The target was a WYL domain-containing protein from Halalkalibacter, and the sequence used may represent a single domain of it. The binding site lay mostly on β-strands, with contributions from adjoining loops and a helix.

Target sequence: MEQLLKNSIKEKRMLEMIYQAADGSLSQRIVRIKTFNELHVVAYCYERKGFRMFRLDRILSVQYVRGNREKQVY

Starting nanobody (VHH) sequence: QVQLQESGGGLVQAGGSLRLSCTASGRTSSIEAMGWFRQAPGKEREFVATVFLFIGSTDYADSVKGRFTISRDNAKNTVYLQMNSLKPEDTAVYYCAASREGGDRREPSWDYWGQGTQVTVSS

Backbone model:
């Protein structure tokens, strides 16, 4: 996961993230990573049009956005 | 369980500066972000700025970027909003907010709110 986050910042690529909130609820988000450390990630959330901090240990998956999903976010 | 107390509001002439403070007390260890919103008369409350406490990164509304700076004093559970080059349109009640869930620009992502402090910018 860490190497994907580093590469996404360098390449300025959007990620699809599955995140589990503290209440156990799951969400899927289209994000662009701003910065991260060992425990936390700050990313721009396209649906919310703003930055949010995420706990790394609650990110269930990340992957590059593919195909026409990038166009739908814009 | 978390109480937020704003201070530093007041009357200032356009072009002037003010520094707002917000001190958190109570069960503060669960707070992941602190930030500021504002509400002008007759308008909806709007996002101003966020600091993400564990990583130190910030976010700003476009209307204040370059003029306002949010910061944190790690020792005092206090965040500050330095407001420079103030304009009459910055006149509002400023609310401190805190979030247990990383905080975004939307009001529902914020769990705790202060009572607000009035900022009035005269021309």
């Amino acid at each position: 996961m860490e190497q994907l986050l580093k590469n996404s910042i360098k390449e300025k690529r959007m990620l699809e993230m599955i995140y589990q909130a503290a209440d156990g609820s799951l969400s899927q988000r289209i994000v662009r990573i701003k910065t991260f450390n060992e425990l936390h990630v700050v990313a721009y959330c396209y649906e919310r049009k703003g930055f949010r901090m995420f706990r790394l240990d609650r990110i269930l998956s990340v992957q590059y956005v593919r195909g026409n999903r990038e166009k739908q976010v814009y | 369980q978390v109480q937020l107390q704003e201070s530093g509001g007041g009357l200032v002439q356009a072009g002037g500066s003010l520094r707002l403070s917000c001190t958190a007390s109570g069960r503060t260890s669960s707070i992941e972000a602190m930030g500021w919103f504002r509400q002008a008369p007759g308008k909806e409350r709007e996002f101003v700025a966020t600091v993400f406490l564990f990583i130190g990164s910030t976010d700003y509304a476009d209307s204040v970027k370059g003029r306002f700076t949010i910061s944190r004093d790690n020792a005092k559970n206090t965040v500050y909003l330095q407001m420079n080059s103030l304009k009459p349109e910055d006149t509002a009640v400023y609310y401190c907010a805190a979030s247990r869930e990383g905080g975004d620009r939307r009001e529902p992502s914020w769990d705790y709110w202060g009572q607000g402090t009035q900022v009035t910018v005269s021309s």

Residues were numbered sequentially along each chain, not by an antibody scheme. All structures and outcomes described here were computed, and none was measured. Each variant carried one mutation and was compared with the baseline, the best design up to that point.

The first variant changed F to Y at position 54 in CDR2, where the binder's phenylalanine rested against target H40. It came out behind in the prediction, with no reliable pose. The added hydroxyl may have been hard to accommodate there.

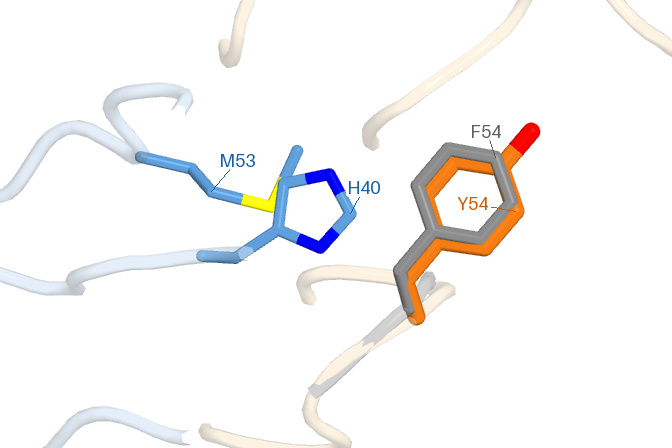
The F to Y mutation at binder position 54 near target H40 and M53, with the old side chain in gray, the new one in orange and target residues in blue. The close-ups each come from a single predicted structure, whose polar contacts are dashed; some don't hold up in repeat predictions, and the text doesn't count them.

In CDR3, G to Y at position 102 replaced a glycine whose backbone hydrogen-bonded to that of target M53. The variant was a poorer predicted binder and could not be placed with confidence. So close a backbone approach probably left little room for a ring.

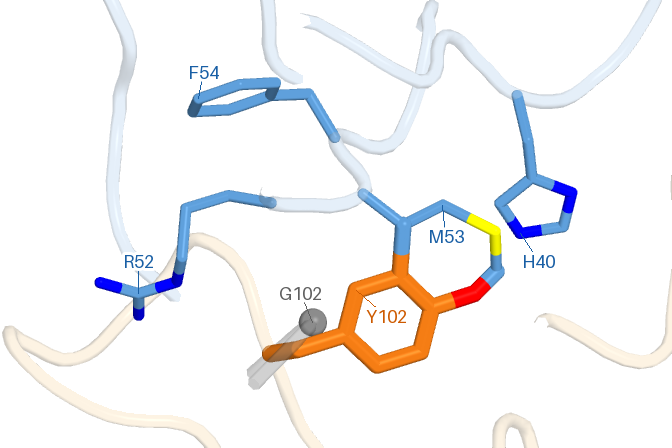
G to Y at binder position 102, with target H40, R52, M53 and F54.

G to W at position 102 put a larger ring in place of the same glycine. This also underperformed in silico, and its pose was uncertain. Either crowding or the loss of glycine's backbone flexibility could account for both results.

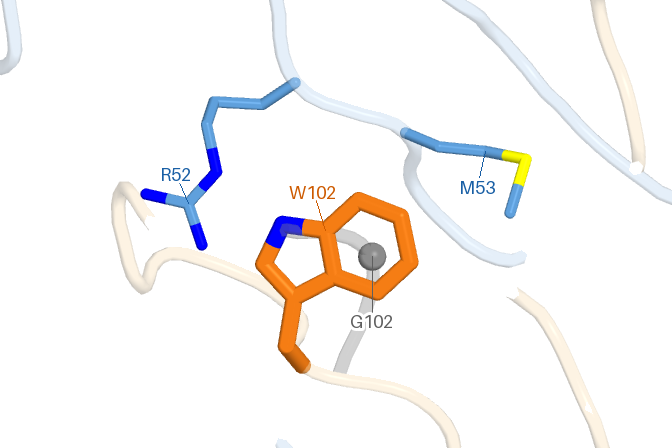
G to W at binder position 102, beside target R52 and M53.

S to K at position 57 altered a CDR2 serine that hydrogen-bonded to target K34 and lay against V42. The mutation was predicted to weaken binding, and no dependable complex emerged. A long, positive side chain next to the target's lysine was probably a poor substitute for a small hydroxyl.

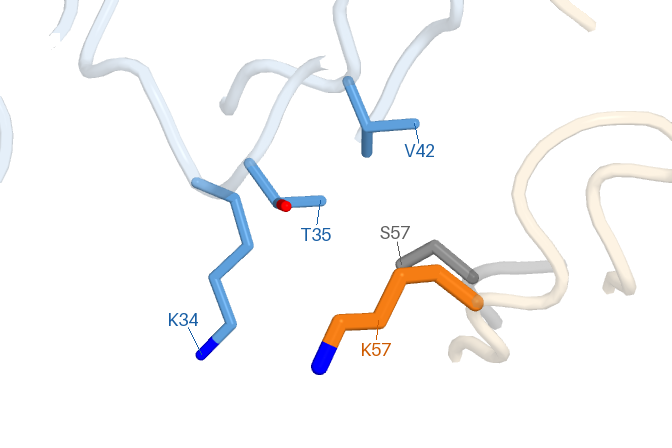
S to K at binder position 57, with target K34, T35 and V42.

R to Q at position 106 changed a CDR3 arginine that pressed against target R48, bringing like charges together. The variant outperformed the baseline in silico and replaced it. Q106 kept the packing and formed a hydrogen bond to R48, while binder E101 gained contact with target A21. Exchanging repulsion for a hydrogen bond was the likely benefit.

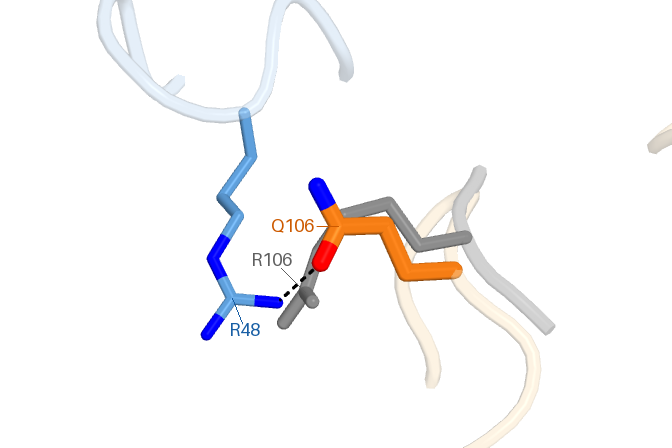
R to Q at binder position 106, next to target R48.

I to T at position 55 shortened a CDR2 side chain nestled among target T35, F36, N37, V42 and M53. The result was a much poorer predicted binder with no trustworthy pose. Threonine, being smaller and more polar, presumably could not reproduce isoleucine's nonpolar packing.

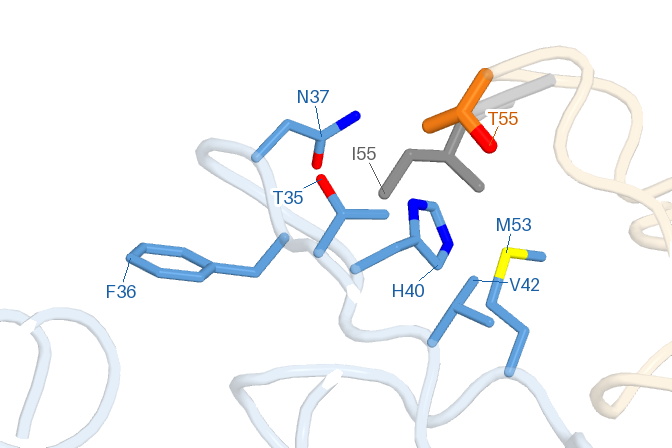
I to T at binder position 55, laid onto the baseline pose, with target T35, F36, N37, H40, V42 and M53.

G to S at position 103 modified a CDR3 glycine that only grazed target F51, R52 and M53. This variant came out behind in the prediction. The serine remained just as peripheral, but binder G102 lost its backbone hydrogen bond to target M53, and binder E32 lost contact with target R55. The effect may have been indirect, through a change in loop shape.

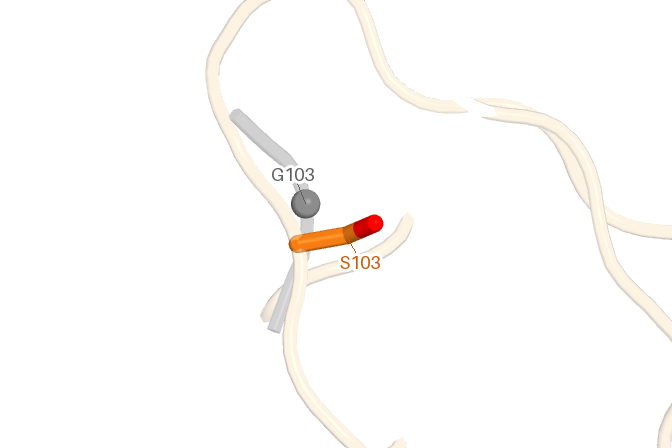
G to S at binder position 103, with no target residue near enough to be drawn.

Q to S at position 106 trimmed the glutamine that both packed against target R48 and hydrogen-bonded to it. Predicted binding weakened. Serine retained a hydrogen bond but not the packing, which suggested that glutamine's length mattered as well as its neutral, polar tip.

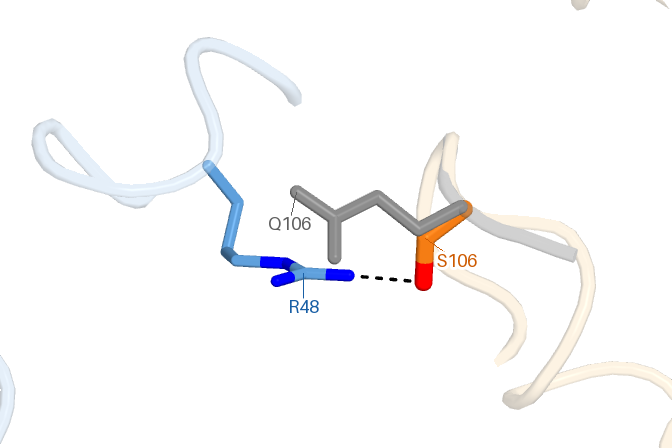
Q to S at binder position 106, alongside target R48.

P to D at position 108 replaced a CDR3 proline that had no consistent contact with the target. The mutation was predicted to strengthen binding and was carried forward with Q106. D108 formed a salt bridge with target R48, and binder Q106 added a hydrogen bond to the R48 backbone. Charge complementarity was the likely cause, although removing proline may also have let the loop settle differently.

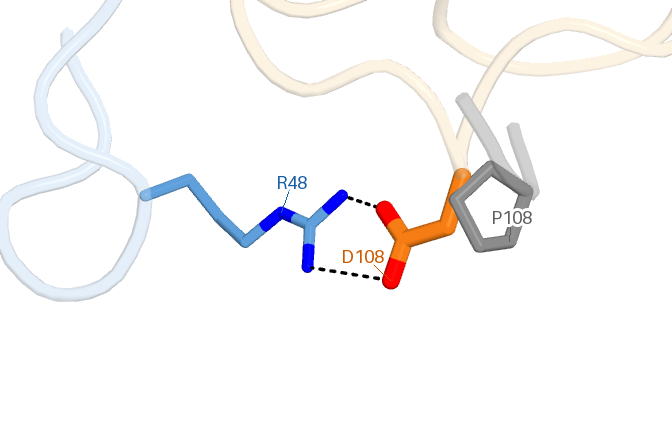
P to D at binder position 108, with target R48.

I to Q at position 55 revisited the isoleucine that lay against target T35, F36, N37, V42 and M53. It fell far behind in the prediction, and its placement was unresolved. Since both a short and a long polar residue had fared badly, this patch appeared to favor a hydrophobic side chain.

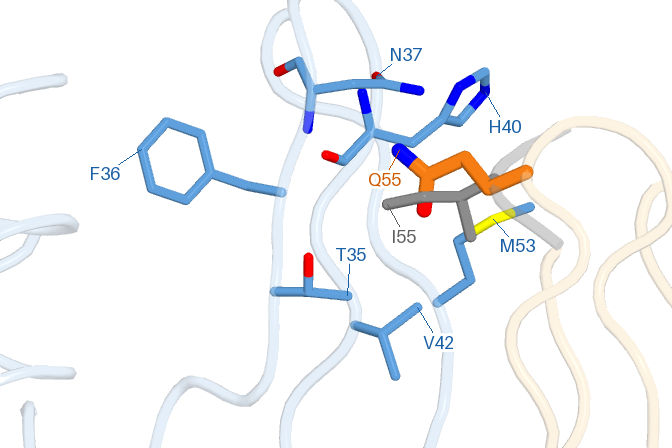
I to Q at binder position 55, superimposed on the baseline pose, among target T35, F36, N37, H40, V42 and M53.

D to N at position 104 neutralized a CDR3 aspartate that packed against target R48 and formed a salt bridge with it. The variant underperformed by a wide margin in silico and yielded no credible pose. Asparagine is nearly the same size and shape, so the missing negative charge was the most plausible explanation.

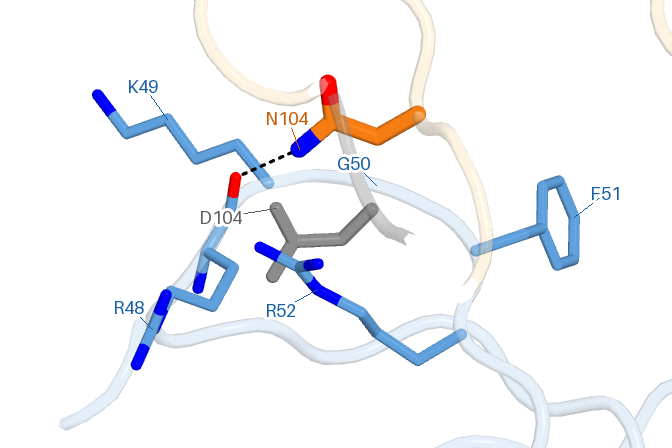
D to N at binder position 104, with target R48, K49, G50, F51 and R52.

M to V at position 34 changed a CDR1 residue with no stable target contact. This gave a better predicted binder, and V34 joined Q106 and D108 in the baseline. Valine made no stable contact either, so the interface did not explain the gain. An effect on packing within the nanobody was possible.

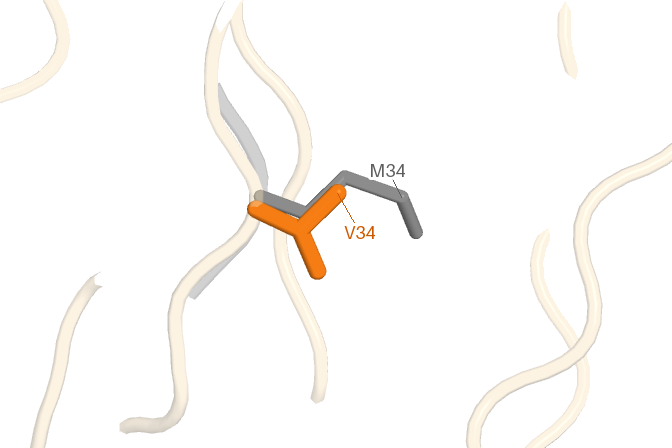
M to V at binder position 34, where no target residue is close enough to show.

S to A at position 109 removed the hydroxyl from a CDR3 serine that brushed target R48. The prediction was essentially unchanged, and the serine was kept. Alanine was equally marginal, suggesting that the hydroxyl contributed little. Binder D59 and G102 regained hydrogen bonds to the backbones of target F51 and M53, respectively, without a net benefit.

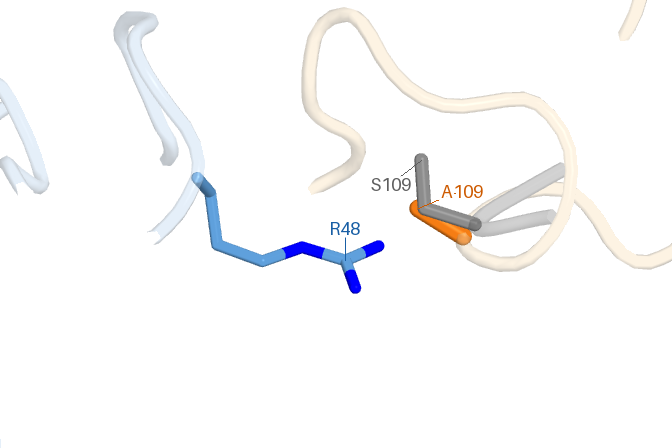
S to A at binder position 109, near target R48.

E to W at position 32 enlarged a CDR1 residue that sat against target M53. The mutation was predicted to weaken binding greatly. Tryptophan reached target M53, F54 and R55, and binder E101 gained a backbone hydrogen bond to target R52, but binder F54 lost its backbone hydrogen bond to target N37. The bulky ring may have shifted CDR2, and it also removed a negative charge from the vicinity of target R55.

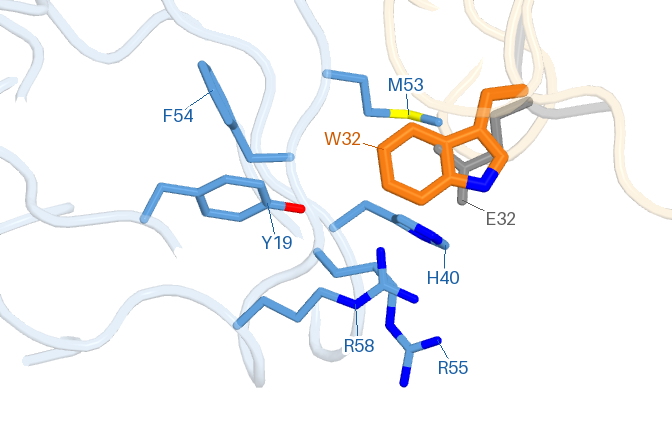
E to W at binder position 32, with target Y19, H40, M53, F54, R55 and R58.

G to I at position 102 replaced the glycine that, in this baseline, only lightly touched target R52 and M53. The variant came out far behind in the prediction, without a well-defined pose. Together with the aromatic substitutions, this suggested a need for a very small or flexible residue, even when direct contact was slight.

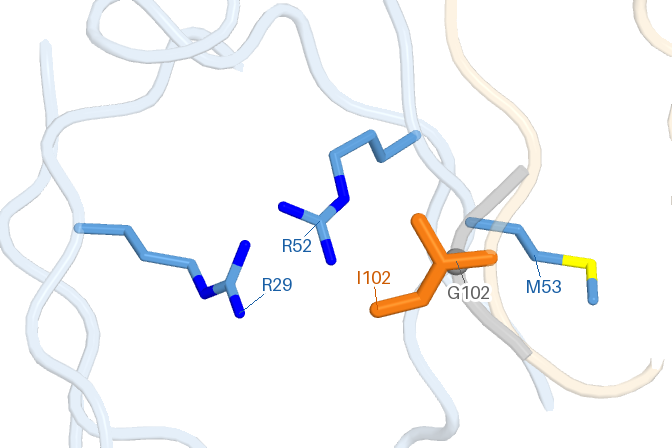
G to I at binder position 102, with target R29, R52 and M53.

D to P at position 59 altered an aspartate at the end of CDR2 that leaned on target F51. It underperformed in silico and was not retained. Proline kept that contact, but binder S57 and T58 lost their hydrogen bonds to target K34. Binder E101 left target A21 and gained a salt bridge and a backbone hydrogen bond with R52, while binder I55 gained contact with target H40. Proline's constrained backbone probably distorted the segment facing K34, at a cost the new contacts did not offset.

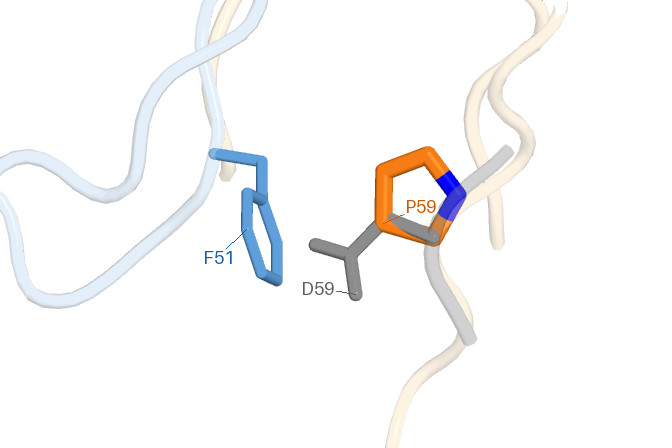
D to P at binder position 59, beside target F51.

The best design overall combined R to Q at position 106, P to D at position 108 and M to V at position 34. It was a far better predicted binder than the starting nanobody, and its interface was modelled with confidence.

Final sequence: QVQLQESGGGLVQAGGSLRLSCTASGRTSSIEAVGWFRQAPGKEREFVATVFLFIGSTDYADSVKGRFTISRDNAKNTVYLQMNSLKPEDTAVYYCAASREGGDRQEDSWDYWGQGTQVTVSS

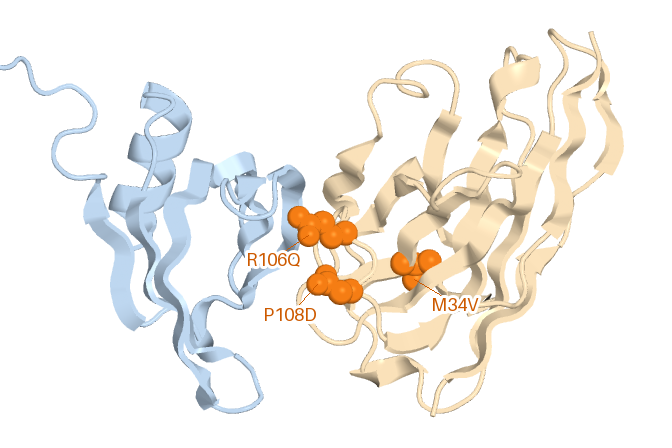
The final complex, with the target in pale blue, the binder in pale orange and the side chains that differ from the start as orange spheres.

The predictions favored a binder that paired nonpolar packing on the target's strands with acidic and polar groups facing its basic residues. In CDR2, hydrophobic F52, F54 and I55 covered the surface around target H40, V42, F51 and M53, while a small S57 and the backbone of T58 hydrogen-bonded to target K34. In CDR3, target R48 was best met by negative charges at positions 104 and 108 and a long, neutral, polar side chain at 106. Binder E101 bridged to target R58 and contacted A21 and A22. Glycine was preferred at binder positions 102 and 103, and valine over methionine at 34, away from the interface.

The predictions disfavored positive residues facing target K34 or R48, polar replacements for binder I55 and neutralization of binder D104. They also argued against tyrosine at binder position 54, proline at 59 and bulky side chains at 32 or 102.